# Varying a nanobody against acyl carrier protein

The target is a bacterial acyl carrier protein: MSDLKYELKKLIIEECEKDCKIEDIKDDEPLFGPDSVLELDSMDALQISMAIHKKYGLKTTDSKELRKIMESINTMEEYLRNNA

The starting nanobody, numbered sequentially along its chain, is: EVQLVESGGGVVQPGGSLRLSCAASGFVSDKDAMYWYRQAAGIERELIAYIFSNGKTDYVDSVKGRFTISRDNSENTMYLQMNSLRAEDTGLYYCARLDVEKFWNSDDPGRAWHWGQGTLVTVSS

All structures and binding effects described here are computed predictions, not measurements.

## Mutant 1

Y50->F removes the hydroxyl from a CDR2 ring that rests against the target's M50. Given this mutation, the nanobody is predicted to bind better, so the mutant becomes the working design. F50 keeps that contact, while the binder's W104 gains a hydrogen bond to the target's S42 backbone and trades M70 for S63. The local contacts do not explain the gain.

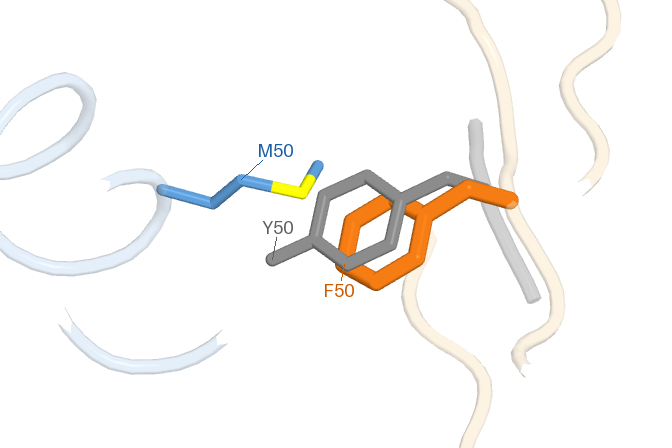
Y50->F beside the target's M50, with the old side chain gray, the new one orange and target residues blue. Only one of the repeated predictions is pictured each time, with dashes for its possible hydrogen bonds; the text goes by what most predictions agree on, which may be fewer bonds.

## Mutant 2

K31->D + A33->P + F50->Y alters residues that respectively touch the target's M43, graze L46 and touch M50. Predicted affinity turns out far lower, and no reliable pose emerges. Proline may distort CDR1, but its effect cannot be separated from the others.

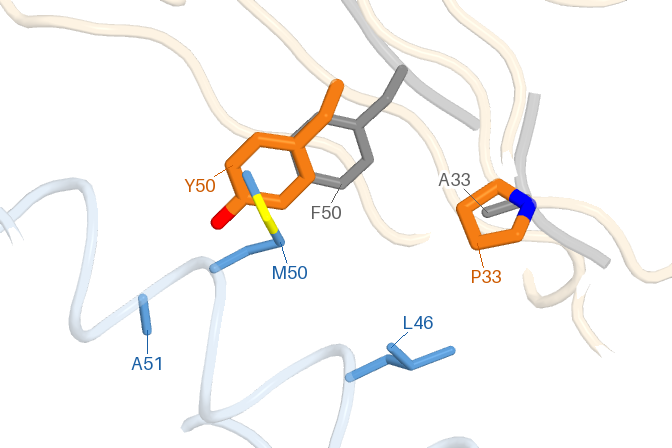
F50->Y and A33->P near the target's L46, M50 and A51.

## Mutant 3

S53->G removes a CDR2 side chain that only brushes the target's M43. The mutant is predicted to rank far below the working design. G53 still brushes M43, but the binder's K31 stops packing there. Glycine's flexibility may loosen the loop.

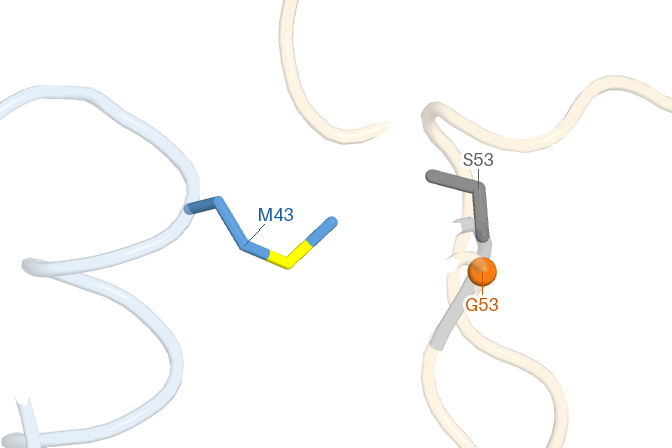
S53->G beside the target's M43.

## Mutant 4

F52->Y + L98->I + E101->R spans CDR2 and CDR3. F52 covers the target's M43, L46, Q47 and M50, while L98 touches L46 and E101 hydrogen-bonds to S42. Together, the mutations impair predicted binding. I98 keeps its contact, but Y52 loses both methionines and R101 finds no steady partner. Either loss could contribute.

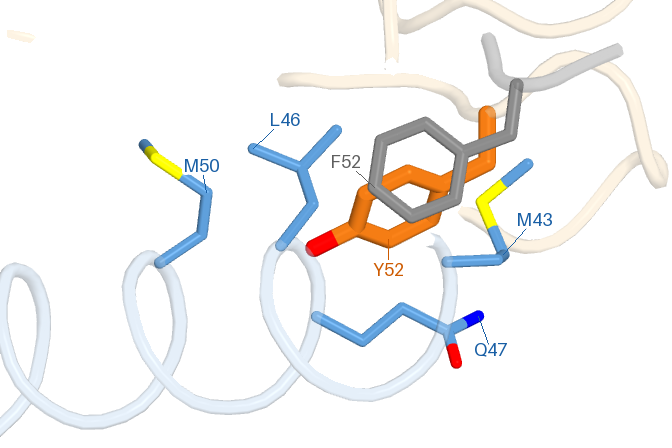
F52->Y among the target's M43, L46, Q47 and M50.

## Mutant 5

K31->S + F103->A + W104->V shortens a lysine lying against the target's M43 and replaces two CDR3 rings that both touch its S63 and L66. With these mutations, the nanobody is expected to bind far worse. No dependable pose remains, plausibly because small side chains cannot fill the space the rings leave.

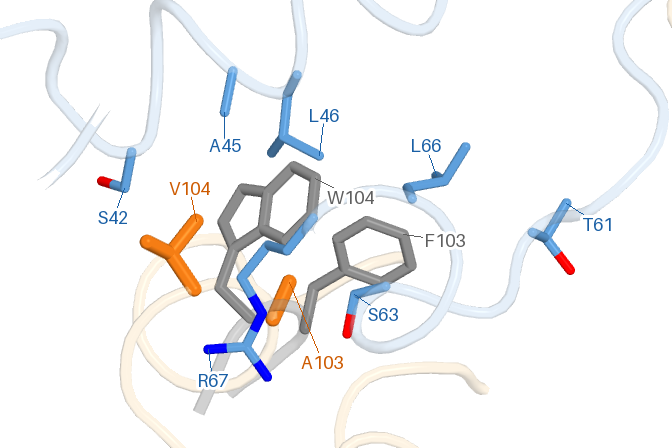
W104->V and F103->A near the target's S42, A45, S63, L66 and R67.

## Mutant 6

In D32->F + W104->D + S106->E, the old D32 and S106 only graze the target's M43 and K64, respectively, whereas W104 lies against S42, A45, L46, S63, L66 and R67. Computed affinity turns out far lower. The pose shifts, and D104 hydrogen-bonds to the target's S42 and forms a salt bridge with R67. These polar links apparently cannot replace broad packing.

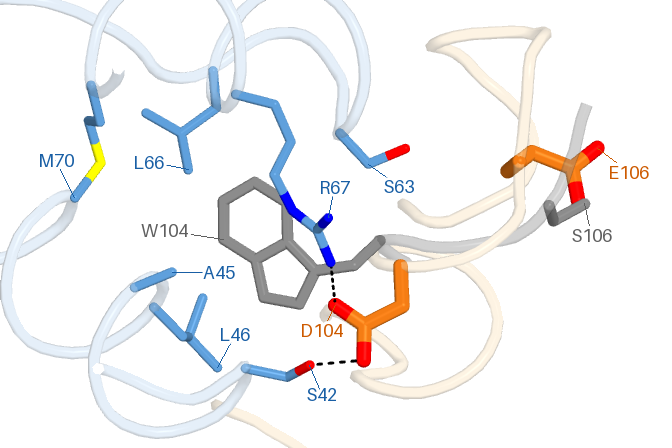
W104->D and S106->E near the target's S42, S63, L66 and R67.

## Mutant 7

F103->L replaces a ring touching the target's S63 and L66. The mutant is predicted to rank below the working design. L103 still touches S63 but loses both its backbone hydrogen bond there and the L66 contact, suggesting that a larger, flatter side chain seats this loop better.

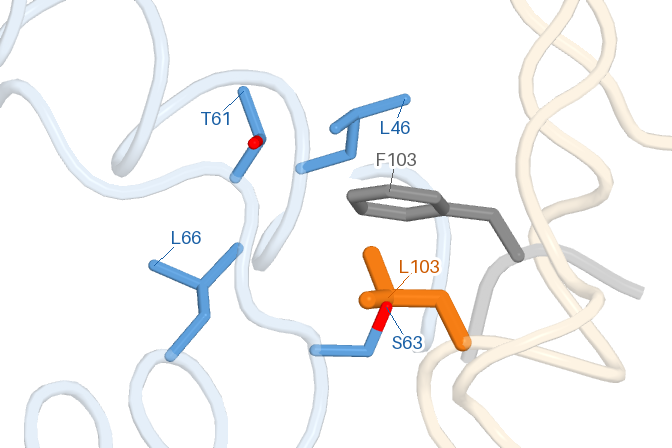
F103->L among the target's L46, T61, S63 and L66.

## Mutant 8

W104->F shrinks the ring system bridging the target's helices around S42 and L66. This mutation severely impairs modelled binding. F104 reaches only the target's S42 and A45, and the backbone hydrogen bond to R67 disappears. Aromatic character seems insufficient without tryptophan's reach.

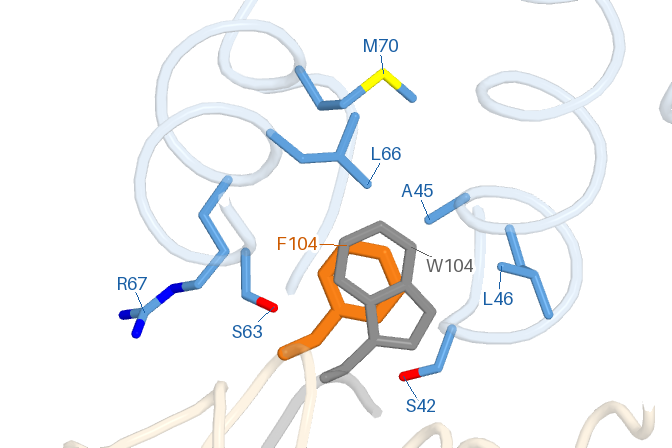
W104->F among the target's S42, A45, L66 and R67.

## Mutant 9

W104->L puts a branched aliphatic side chain in place of that same bridge. Given leucine, the nanobody is expected to bind far worse. It cannot be placed confidently on the target, again suggesting that size and shape matter beyond hydrophobicity.

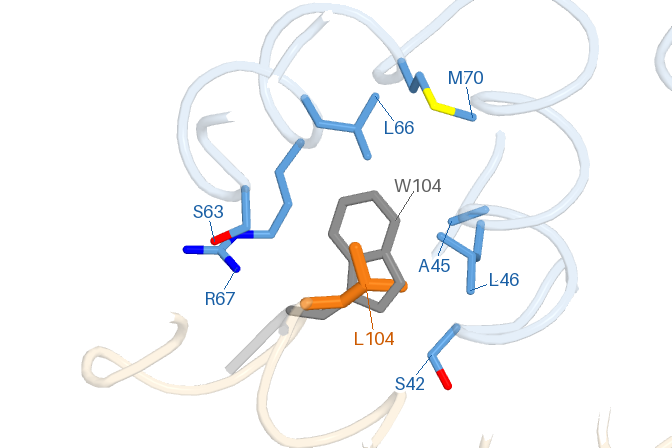
W104->L among the target's S42, A45, L66 and R67.

## Mutant 10

In K31->S + M34->N + F103->W, the old K31 touches the target's M43, M34 has no steady contact, and F103 touches S63 and L66. Predicted affinity turns out higher, and all three mutations enter the working design.

W103 keeps phenylalanine's contacts, adds the target's A45 and L46, and hydrogen-bonds to the T61 backbone. Neighboring W104 gains the target's F32 and M70, while S31 only skims M43. The larger ring and its NH donor plausibly explain the gain, though this mutant does not isolate them.

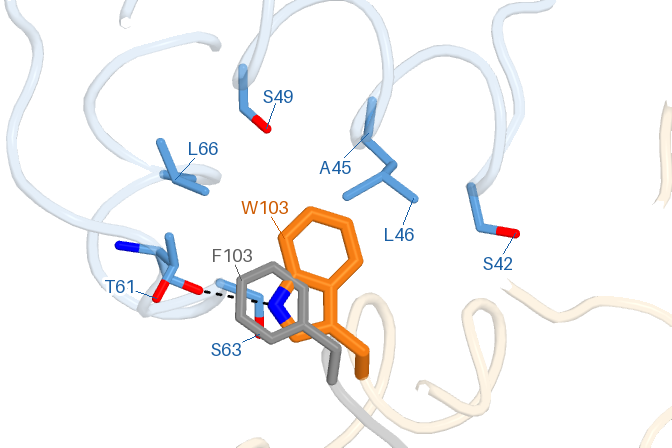
F103->W among the target's A45, L46, T61, S63 and L66.

## Mutant 11

F50->Y restores the hydroxyl on the ring beside the target's M50. The mutant is predicted to rank alongside the working design, which keeps F50. Tyrosine makes the same contact, so phenylalanine's earlier advantage appears to depend on the surrounding sequence.

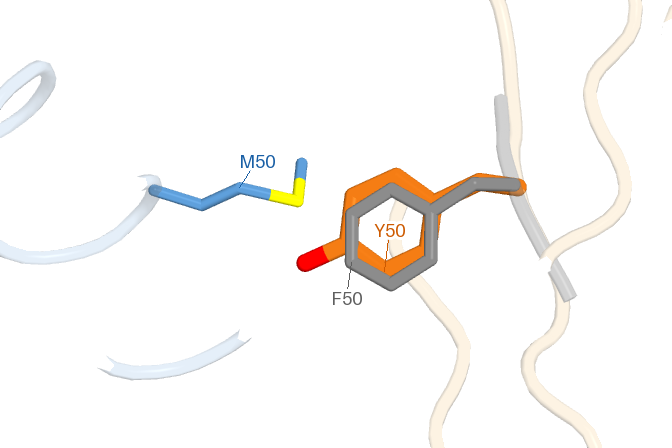
F50->Y beside the target's M50.

## Mutant 12

D32->T + Y35->R + D58->L changes residues with only glancing contacts: D32 with the target's M43, Y35 with L46 and M50, and D58 with K54. The combination greatly impairs predicted binding and yields no trustworthy pose. Placing arginine beside hydrophobic residues may be costly, as may removing a negative charge near a lysine.

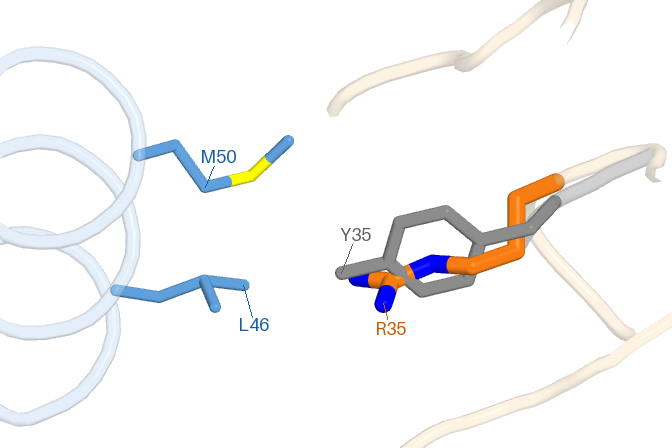
Y35->R, laid onto the earlier design's pose, near the target's L46 and M50.

## Mutant 13

F50->T + D58->K + W103->L replaces the ring on the target's M50, the acid near K54, and the tryptophan spanning A45, L46, S63 and L66. So altered, the nanobody is expected to bind far worse. No reliable pose is available to explain this, though lost aromatic packing and repulsion between lysines are both plausible.

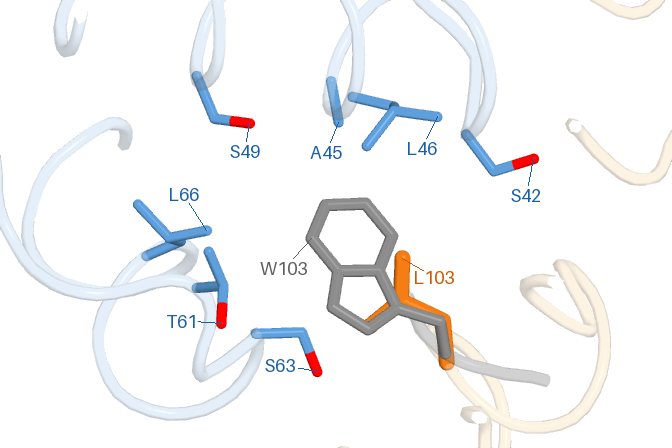
W103->L, laid onto the earlier design's pose, near the target's A45, L46, S63 and L66.

## Mutant 14

In F50->Y + K102->L + P109->N, the old F50 touches the target's M50, K102 has no lasting partner, and P109 in CDR3 leans on the target's K64. Computed affinity turns out higher, and all three mutations join the working design.

Y50 keeps its contact, and L102 makes no steady one. N109 hydrogen-bonds to the side chain and backbone of the target's S63. The binder's S106 backbone also bonds to S63, and its D107 forms a salt bridge with the target's R67. This polar network is a likely contributor, although N109 is not tested alone.

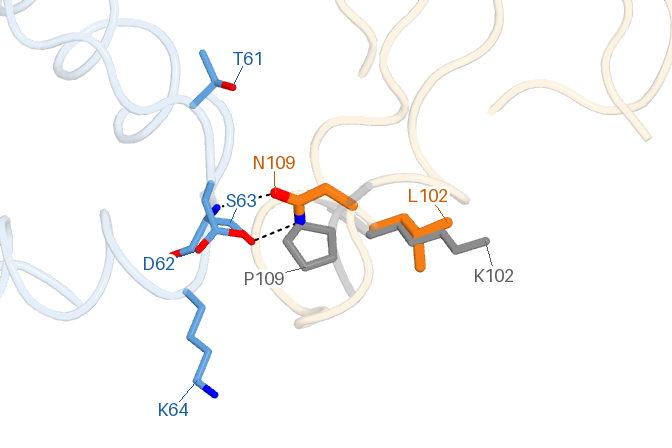
P109->N and K102->L near the target's T61, D62, S63 and K64.

## Mutant 15

W103->F + S106->P + N109->D changes three residues that hydrogen-bond to the target's S63. The mutant is predicted to rank far below the working design. F103 retains much of the packing but loses the bond to the target's T61, and neither P106 nor D109 bonds to S63. Each mutation removes a hydrogen-bond donor, which may explain their joint cost.

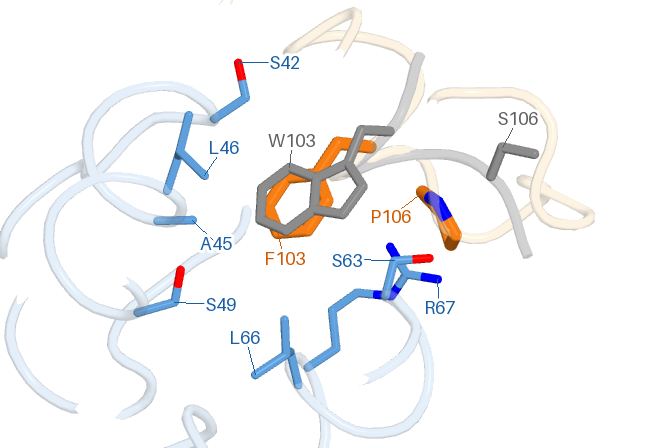
W103->F and S106->P near the target's A45, L46, S63, L66 and R67.

## Mutant 16

W103->I removes the rings that cover the target's A45, L46, S63 and L66 and bond to T61. This mutation alone sharply impairs predicted binding, leaving no convincing pose. Isoleucine is hydrophobic but probably too small and differently shaped, and its side chain cannot donate a hydrogen bond.

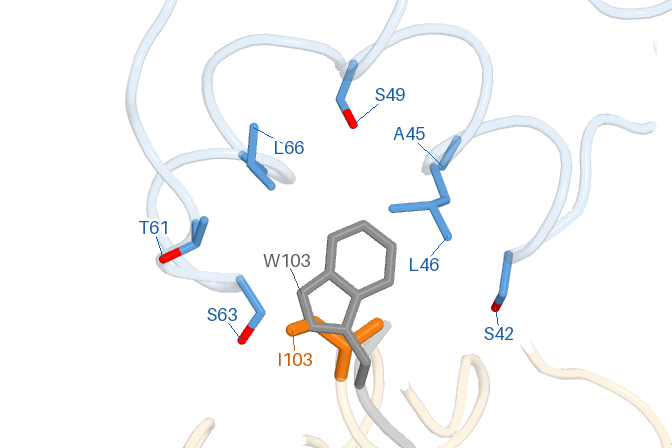
W103->I among the target's A45, L46, T61, S63 and L66.

## What this target wants from a binder

The best design is mutant 14, predicted to bind far better than the start. It carries K31->S + M34->N + K102->L + F103->W + P109->N, with position 50 back at tyrosine.

Its sequence is: EVQLVESGGGVVQPGGSLRLSCAASGFVSDSDANYWYRQAAGIERELIAYIFSNGKTDYVDSVKGRFTISRDNSENTMYLQMNSLRAEDTGLYYCARLDVELWWNSDDNGRAWHWGQGTLVTVSS

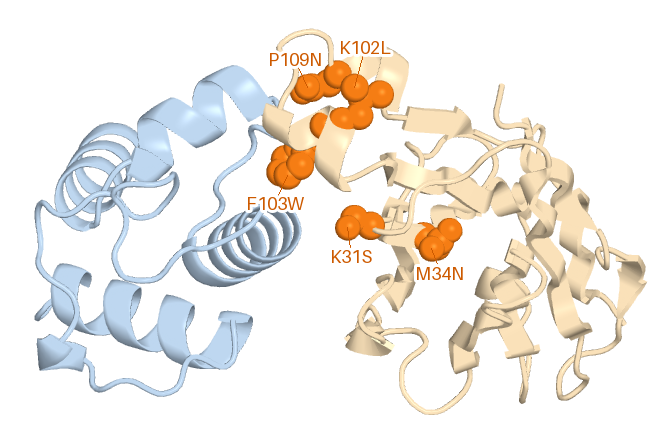
The final complex, with the target pale blue, the binder pale orange and side chains that differ from the start as orange spheres.

Above all, the predictions favor tryptophans at binder positions 103 and 104, spanning the target's helices around A45 and L66. Beside them, they favor S106, D107 and N109 as polar partners for the target's S63 and R67, although that evidence comes from combined mutations.

The target's hydrophobic M43, L46 and M50 are covered by the binder's Y35, F52, L98, V100 and a ring at 50, either tyrosine or phenylalanine. Around this patch, the favored design pairs the binder's N54, K56, D58 and E101 with the target's Q47, E17, K54 and S42, respectively. The individual value of the binder's S31, N34 and L102 remains unknown.

The predictions argue against smaller side chains at 103 or 104, and against glycine at 53 despite that position's scant contact. More tentatively, since these changes come only in groups, they disfavor proline at 33 or 106 and positive charge at 35, 58 or 101.